The target is a Ricin B lectin domain-containing protein from the fungus Suillus, and the binder is a nanobody.

Target sequence: MSIDGVLVNVRDPDFVLGTHRDGVHTKVEGQAFNQTDNQRWTSKYKYVKETDTHLWSVQNKDTGDYLSWNSSKQVIMSDTEHWWKLVFVGGNVVFQIPHDPKDDQSIYTLELEDNESVTLKDQQEPPIKRQLWMIENK

Starting nanobody, numbered sequentially along the chain: QVQLQESGGGLVQPGGSLRLSCAASGSSLSIGLAGWYRQAPGKQREPVAISINPGLTDYAEPVKGRFTISRDNAQNKVYLQMNSLKPEDTAVYYCWLVRAYSTKTSWGQGTQVTVSS

A model of the two together, with the target as the first chain:
């Protein structure tokens, strides 16, 4: 099962999640929407019964790489599937890296910054608009 | 607490149709994520359909083009329209959902669907 769409930031709805080639590296960032494949994402879904966790991979249509993070909690693109925990609020979603609520002290979520970079930040309660995304088929 | 009640299961001939309904109840209920799983005897439970919101849905390959998930957020109902049914679709069908702002999955008790001549 997969989802095909554009990831629109709720605080700044002219901006979507997209990739940018910088030499040999691919960056991920917020971008003004321009209907290109580097701004389009597909996903796979799985449910892990043991942890009661619904997980999604997030694959860029242009590069074939996956939205991911490294050990320093930076948002990166990877050729290896990384599985995100999504918390859904009507038409909006929070992208969390997987965590154990019993063990983890912080919930890290995808956030659009004022300078259009995307980062992992401590999720606010309730999530602030920079941490909320819409999945749109446009 | 969210309680889910499935209905609409039963015995149907191959090529037939069934519509499953899932009524959700609970205080302050707002559906975030909803879907259907099925489990045939002796087989692993498998996903069937998922609804992210009313306009964004996805399906397992064996049911694409034949099954349609829908929901009515105002009435807190989730549906599965099953067309062109095959004997391979015989299973217990489970409704599930996750409330808005929640990560905990609520499951129904299941409804039996039997496709047999």
């Amino acid at each position: 099962m997969s989802i095909d769409g554009v990831l629109v930031n709720v605080r700044d709805p002219d901006f979507v999640l997209g990739t940018h080639r910088d030499g040999v590296h691919t960056k991920v960032e917020g971008q003004a929407f321009n209907q290109t494949d580097n701004q389009r994402w597909t996903s796979k879904y799985k449910y892990v019964k043991e942890t009661d966790t619904h997980l999604w991979s997030v694959q860029n249509k242009d590069t074939g790489d996956y939205l991911s993070w490294n050990s320093s909690k930076q948002v990166i693109m990877s050729d290896t599937e990384h599985w995100w925990k999504l918390v859904f609020v009507g038409g909006n979603v929070v992208f969390q890296i997987p965590h154990d609520p019993k063990d983890d002290q912080s919930i890290y979520t995808l956030e659009l910054e004022d300078n259009e970079s995307v980062t992992l930040k401590d999720q606010q309660e309730p999530p602030i608009k920079r941490q909320l995304w819409m999945i749109e088929n446009k | 607490q969210v309680q889910l009640q499935e209905s609409g299961g039963g015995l149907v001939q191959p090529g037939g149709s069934l519509r499953l309904s899932c009524a959700a109840s609970g205080s302050s209920l707002s559906i975030g994520l909803a879907g259907w799983y099925r489990q045939a005897p002796g087989k692993q439970r498998e996903p069937v359909a998922i609804s992210i919101n009313p306009g964004l849905t996805d399906y397992a390959e064996p049911v694409k083009g034949r099954f349609t998930i829908s929901r009515d957020n105002a009435q807190n109902k989730v549906y599965l329209q099953m067309n062109s049914l095959k004997p391979e679709d015989t299973a217990v069908y489970y409704c599930w959902l996750v409330r808005a702002y929640s990560t905990k999955t609520s499951w129904g008790q299941g409804t039996q669907v039997t496709v047999s001549s």

The structures and the binding effects described here are all computed; plausible as they may be, none has been measured.

## T103S

The edit is T103S, which trims a methyl group from a side chain in CDR3, the nanobody's third binding loop. The design ranks about level with the template, so the starting sequence stays in place.

In the template, T103 packs against the target's K85. S103 meets the same lysine through a hydrogen bond instead. Both side chains are small and polar, and exchanging one modest contact for another probably explains why so little changes.

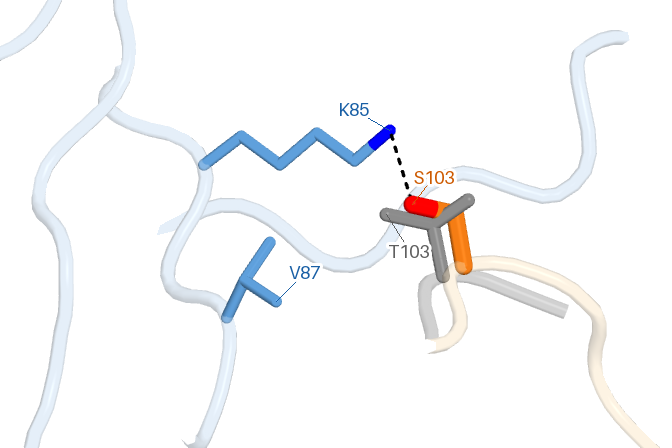
T103S in close-up, with the old side chain in gray, the new one in orange and the target's K85 and V87 in blue. Dashes in these pictures mark polar contacts in a single prediction; the text counts only contacts that most of the models share.

## T103D

The same position now receives a negative charge: T103D. Predicted affinity holds roughly steady, and the template is again unchanged.

This is less obvious than it sounds. D103 still packs on the target's K85 and adds a salt bridge to it, the pairing that opposite charges should favor. Elsewhere, the binder's D58 picks up a hydrogen bond to the backbone of the target's I3. Neither gain shows up in the ranking, and the contacts don't say why. One possibility is that a salt bridge near water repays little more than it costs.

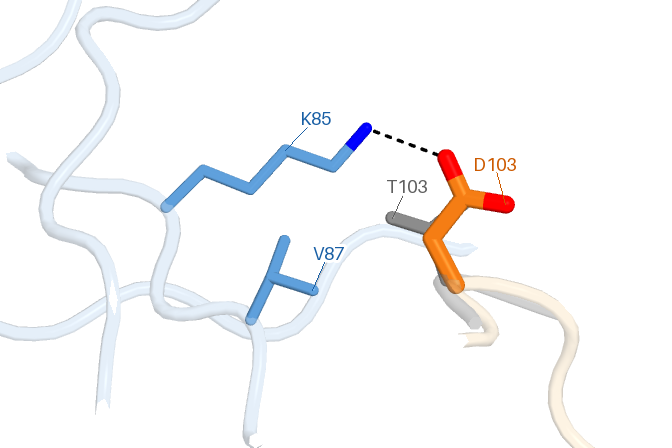
T103D in close-up, with the target's K85 and V87.

## I50E

I50E moves to CDR2, where it replaces a greasy side chain with a negatively charged one. The design ranks far worse than the template and is dropped.

I50 packs on three target residues, M1, Y45 and W56, which together offer a largely hydrophobic surface. With E50, the modelling no longer settles on a placement that can be trusted, so there are no new contacts to read. The likely reason is that glutamate's charge is poorly suited to a spot surrounded by methionine and aromatic rings.

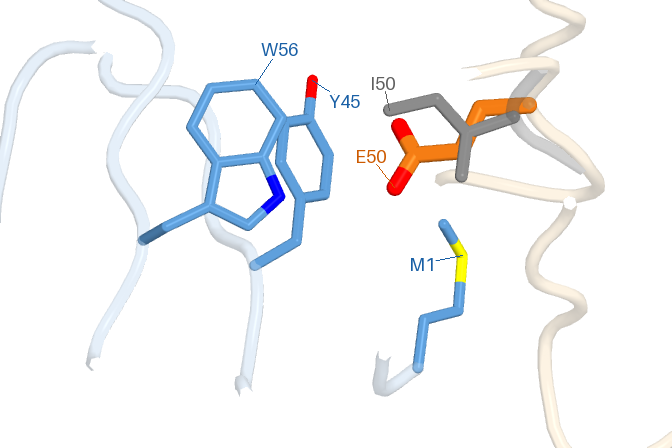
I50E laid onto the template's pose, with the target's M1, Y45 and W56.

## Y101N

In CDR3, Y101N swaps a large aromatic side chain for a small polar one. Predicted affinity falls a long way, and Y101 stays.

Y101 does two jobs in the template. Its backbone hydrogen-bonds with the backbone of the target's F88, while the residue also packs on V89. Asparagine has a backbone too, so in principle the first job could survive. The second depends on bulk that asparagine lacks, and that loss is the probable culprit. The variant yields no reliable pose, so this can't be checked against its contacts.

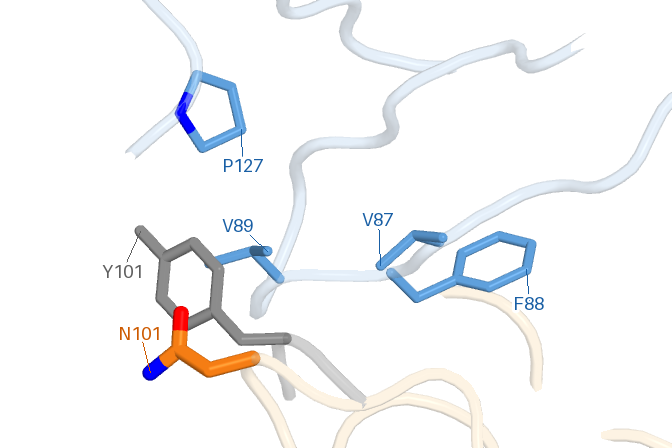
Y101N laid onto the template's pose, with the target's V87, F88, V89 and P127.

## W96R

W96R sits at the start of CDR3 and trades a broad aromatic ring system for a long, positively charged chain. It ranks far worse, leaving the template as it was.

W96 packs on the target's H54. Arginine is also large, so size alone is unlikely to be the issue. More probably, the site depends on tryptophan's flat, mostly nonpolar surface, which a charged side chain replaces poorly. Once more the model finds no dependable arrangement for the edited binder.

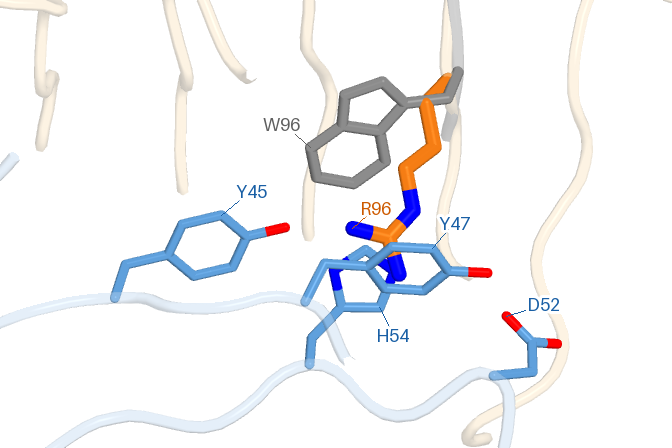
W96R laid onto the template's pose, with the target's Y45, Y47, D52 and H54.

## L56M

L56M, in CDR2, exchanges one hydrophobic side chain for another that is longer and more flexible. The design ranks about the same as the template, and L56 is kept.

L56 packs on the target's I3 and I135. M56 keeps both neighbors and reaches E136 and N137 as well. The wider reach brings no predicted benefit. Since both side chains are nonpolar and similar in size, the near tie is unsurprising.

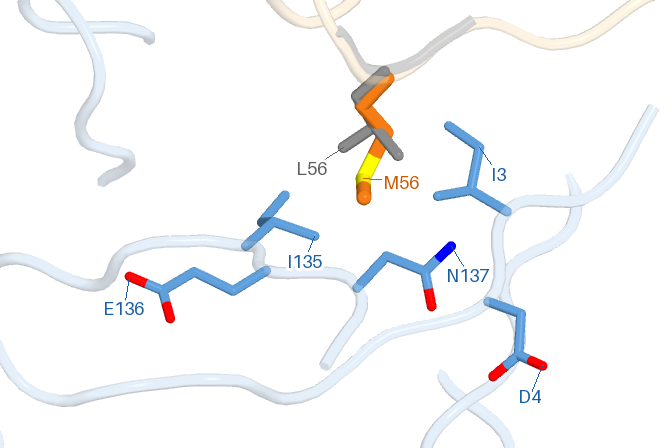
L56M in close-up, with the target's I3, D4, I135, E136 and N137.

## L33T

L33T is in CDR1, where a smaller, polar side chain takes the place of leucine. Predicted affinity drops sharply, and the edit is not carried forward.

L33 packs on a cluster of target residues: H54, W56 and F88. Threonine offers less hydrophobic surface and brings a hydroxyl group to a mainly aromatic neighborhood, which probably accounts for the fall. No trustworthy pose emerges for T33, so its actual surroundings remain unknown.

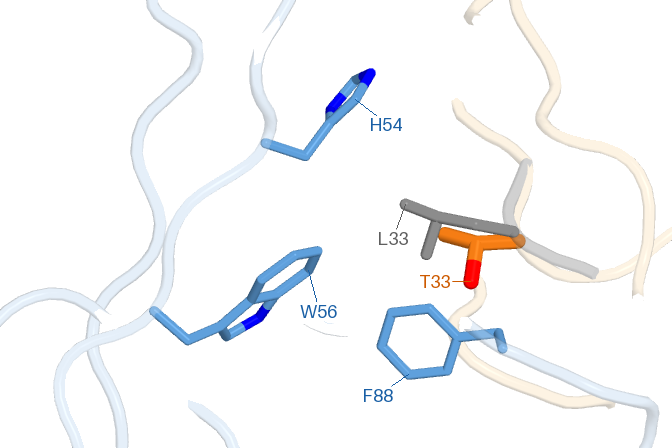
L33T laid onto the template's pose, with the target's H54, W56 and F88.

## L33V

L33V keeps the site hydrophobic but shortens the side chain. The design ranks worse than the template, though not as badly as L33T did.

V33 still packs on the target's F88 but loses H54 and W56. Nearby, the binder's W96 gains a contact with Y45, which evidently doesn't make up the difference. Valine and threonine are close in size, so comparing them suggests that this position needs both a nonpolar side chain and leucine's fuller reach.

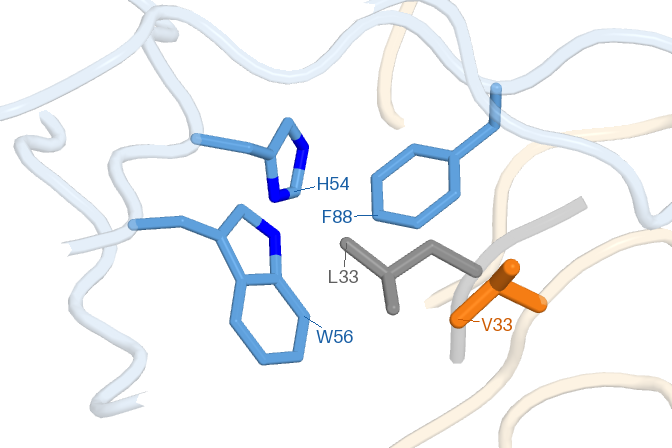
L33V in close-up, with the target's H54, W56 and F88.

## T103K

Back in CDR3, T103K introduces a long, positively charged side chain. It ranks far worse, and T103 remains.

The template's threonine packs on the target's K85, itself a lysine. Two positive charges facing each other should repel, which is the simplest reading of the result. It also fits the earlier edits here, since neutral serine and negative aspartate were both tolerated. The modelling gives no confident position for K103.

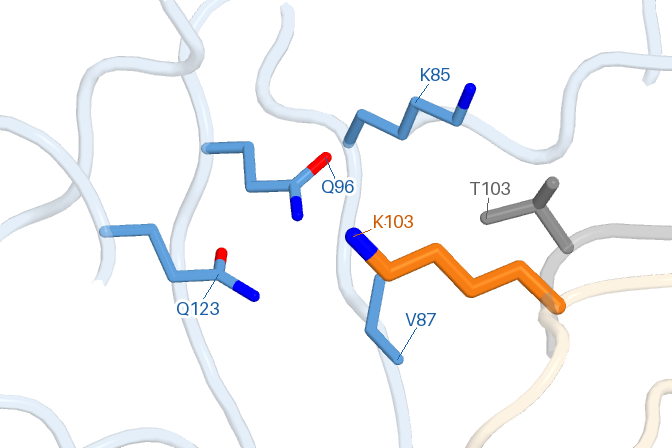
T103K laid onto the template's pose, with the target's K85, V87, Q96 and Q123.

## A100D

A100D, also in CDR3, turns a tiny nonpolar side chain into a negatively charged one. The design ranks better, and A100D is carried forward into the new template.

A100 makes only slight contact with the target's F88 and G90. D100 packs on F88 and V89, and its side chain hydrogen-bonds to the backbone of G90. Where alanine had little to offer, aspartate supplies a polar partner for exposed backbone, and that is the likely source of the predicted gain.

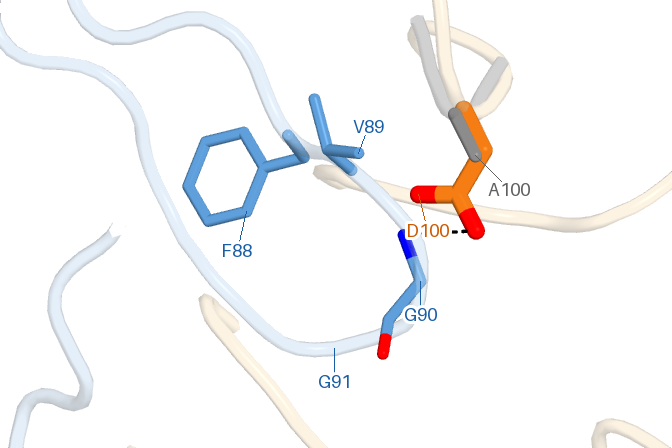
A100D in close-up, with the target's F88, V89, G90 and G91.

## S102Q

S102Q, tested on the template that now carries D100, lengthens a polar side chain in CDR3. Predicted affinity is essentially unchanged, and S102 stays.

Both the serine and the glutamine only graze the target's V87. The extra length finds no new partner, so a flat result makes sense: this side chain seems to contribute little to the interface in either form.

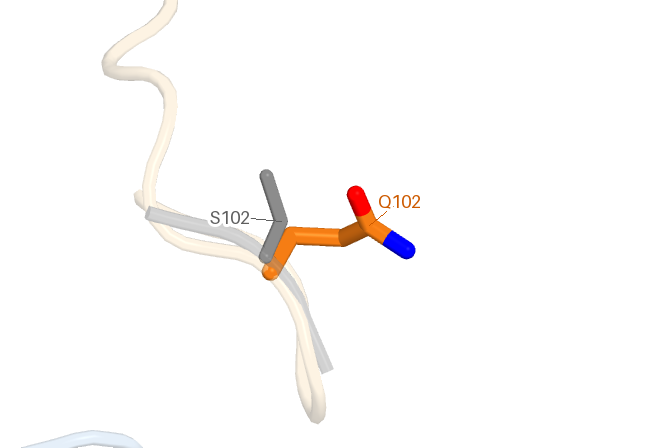
S102Q in close-up, where no target residue is close enough to be drawn.

## T103F

T103F puts a bulky aromatic ring at a position that has already held several smaller or charged residues. The design ranks far worse, and the template keeps its threonine.

The contacts alone would suggest otherwise. T103 packs on the target's K85, while F103 packs on K85, V87 and Q96. More contact comes with a much lower ranking, and nothing in the list explains it. The ring may simply be too large for the site, but that is a guess.

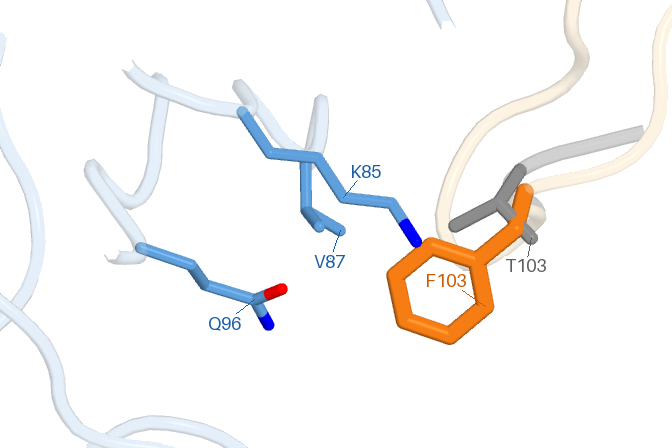
T103F in close-up, with the target's K85, V87 and Q96.

## L56M on the A100D template

L56M returns in CDR2, this time alongside D100. It again ranks about the same as the template, so L56 remains.

Here the old and new side chains pack on the same target residues, I3 and I135. The additional neighbors seen with the earlier template don't reappear. With one nonpolar side chain replacing another and the contacts matching, there is little reason to expect a shift.

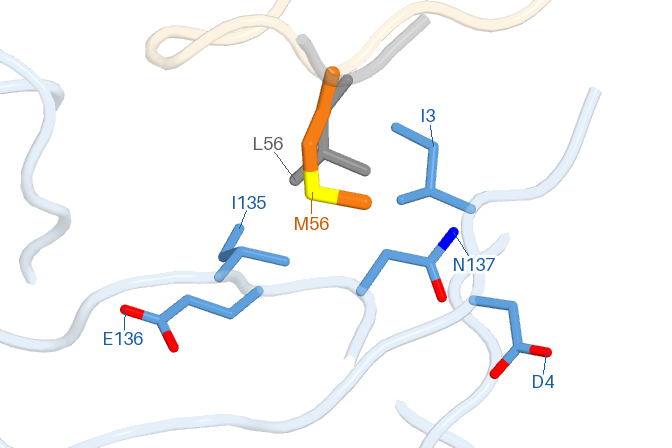
L56M in close-up on the A100D template, with the target's I3, D4, I135, E136 and N137.

## L33G

L33G strips the side chain from the CDR1 position altogether. The design ranks worse, and L33 is retained.

L33 packs on the target's H54, W56 and F88, whereas G33 only just meets F88. The surroundings shift too: the binder's N53 now packs on G91 and V98 on F88, while I52 lets go of I3. These gains don't rescue the design. Losing leucine's hydrophobic bulk is the probable cause, in keeping with the valine result.

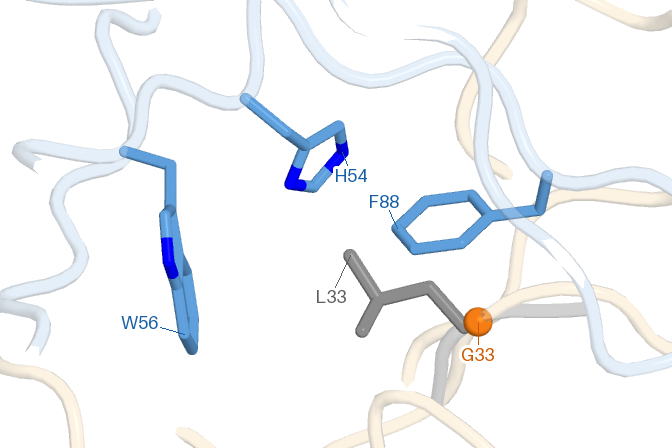
L33G in close-up, with the target's H54, W56 and F88.

## D58G

D58G removes a charged side chain from CDR2. The design ranks better than the template, and the edit is carried forward alongside A100D.

D58 packs on the target's M1, S2 and I3, and its side chain hydrogen-bonds to the backbone of S2. G58 gives up that bond and leaves only faint contact with the same three residues. On contacts alone this looks like a loss, so they don't explain the improvement. Aspartate may pay a price for giving up water that its hydrogen bond doesn't recover, but nothing here tests that.

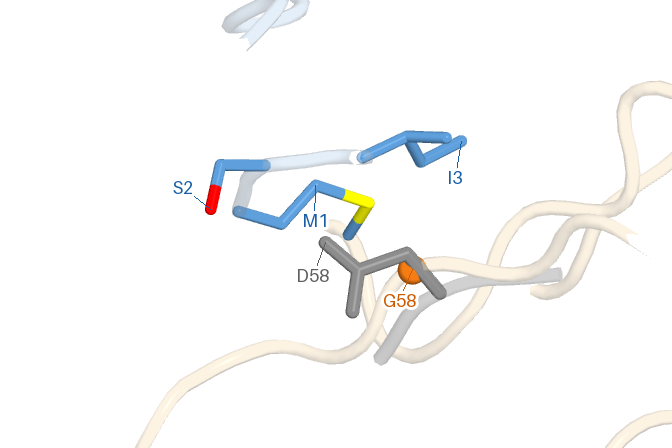
D58G in close-up, with the target's M1, S2 and I3.

## The overall best

The best design carries two edits, A100D and D58G. It ranks far better than the starting nanobody, and its modelled interface is confident. D100 now hydrogen-bonds to the backbone of the target's V89, G90 and G91.

Final sequence: QVQLQESGGGLVQPGGSLRLSCAASGSSLSIGLAGWYRQAPGKQREPVAISINPGLTGYAEPVKGRFTISRDNAQNKVYLQMNSLKPEDTAVYYCWLVRDYSTKTSWGQGTQVTVSS

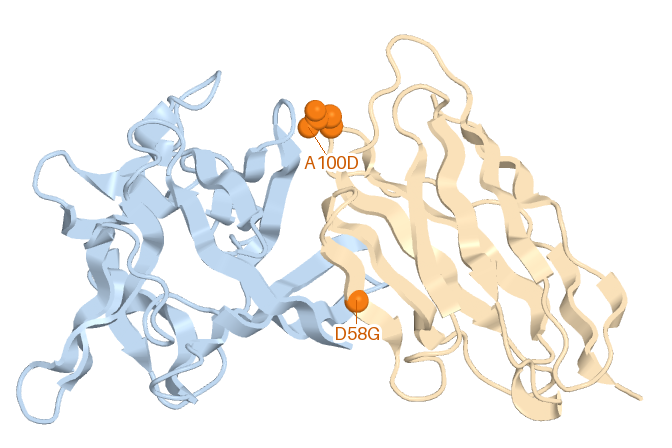
The whole final complex, with the target in pale blue, the binder in pale orange and the side chains that differ from the start as orange spheres.

## What this target wants from a binder

The predictions favor a hydrophobic core facing the target's aromatic patch. Position 33 wants leucine, against H54, W56 and F88: valine, glycine and threonine all rank lower. Position 50 favors a nonpolar side chain near M1, Y45 and W56, and glutamate is a poor substitute. Positions 96 and 101 favor their large aromatics, tryptophan by H54 and tyrosine by V89, though only one replacement was tried at each. Position 56 accepts leucine or methionine equally well.

Around the glycine-containing loop at G90 and G91, the predictions favor a short, acidic side chain that can hydrogen-bond to the backbone, as D100 does. Next to K85, position 103 does well with something small, either neutral or negative. Lysine and phenylalanine are best avoided there, and the salt bridge from aspartate earns no visible advantage.

Position 58 is a caution against judging by contacts alone: glycine ranks above aspartate despite touching less. Position 102 seems to matter little, at least for serine and glutamine. Overall, the predictions favor keeping the greasy anchors, adding polarity where the target's backbone can answer it, and keeping positive charge away from K85.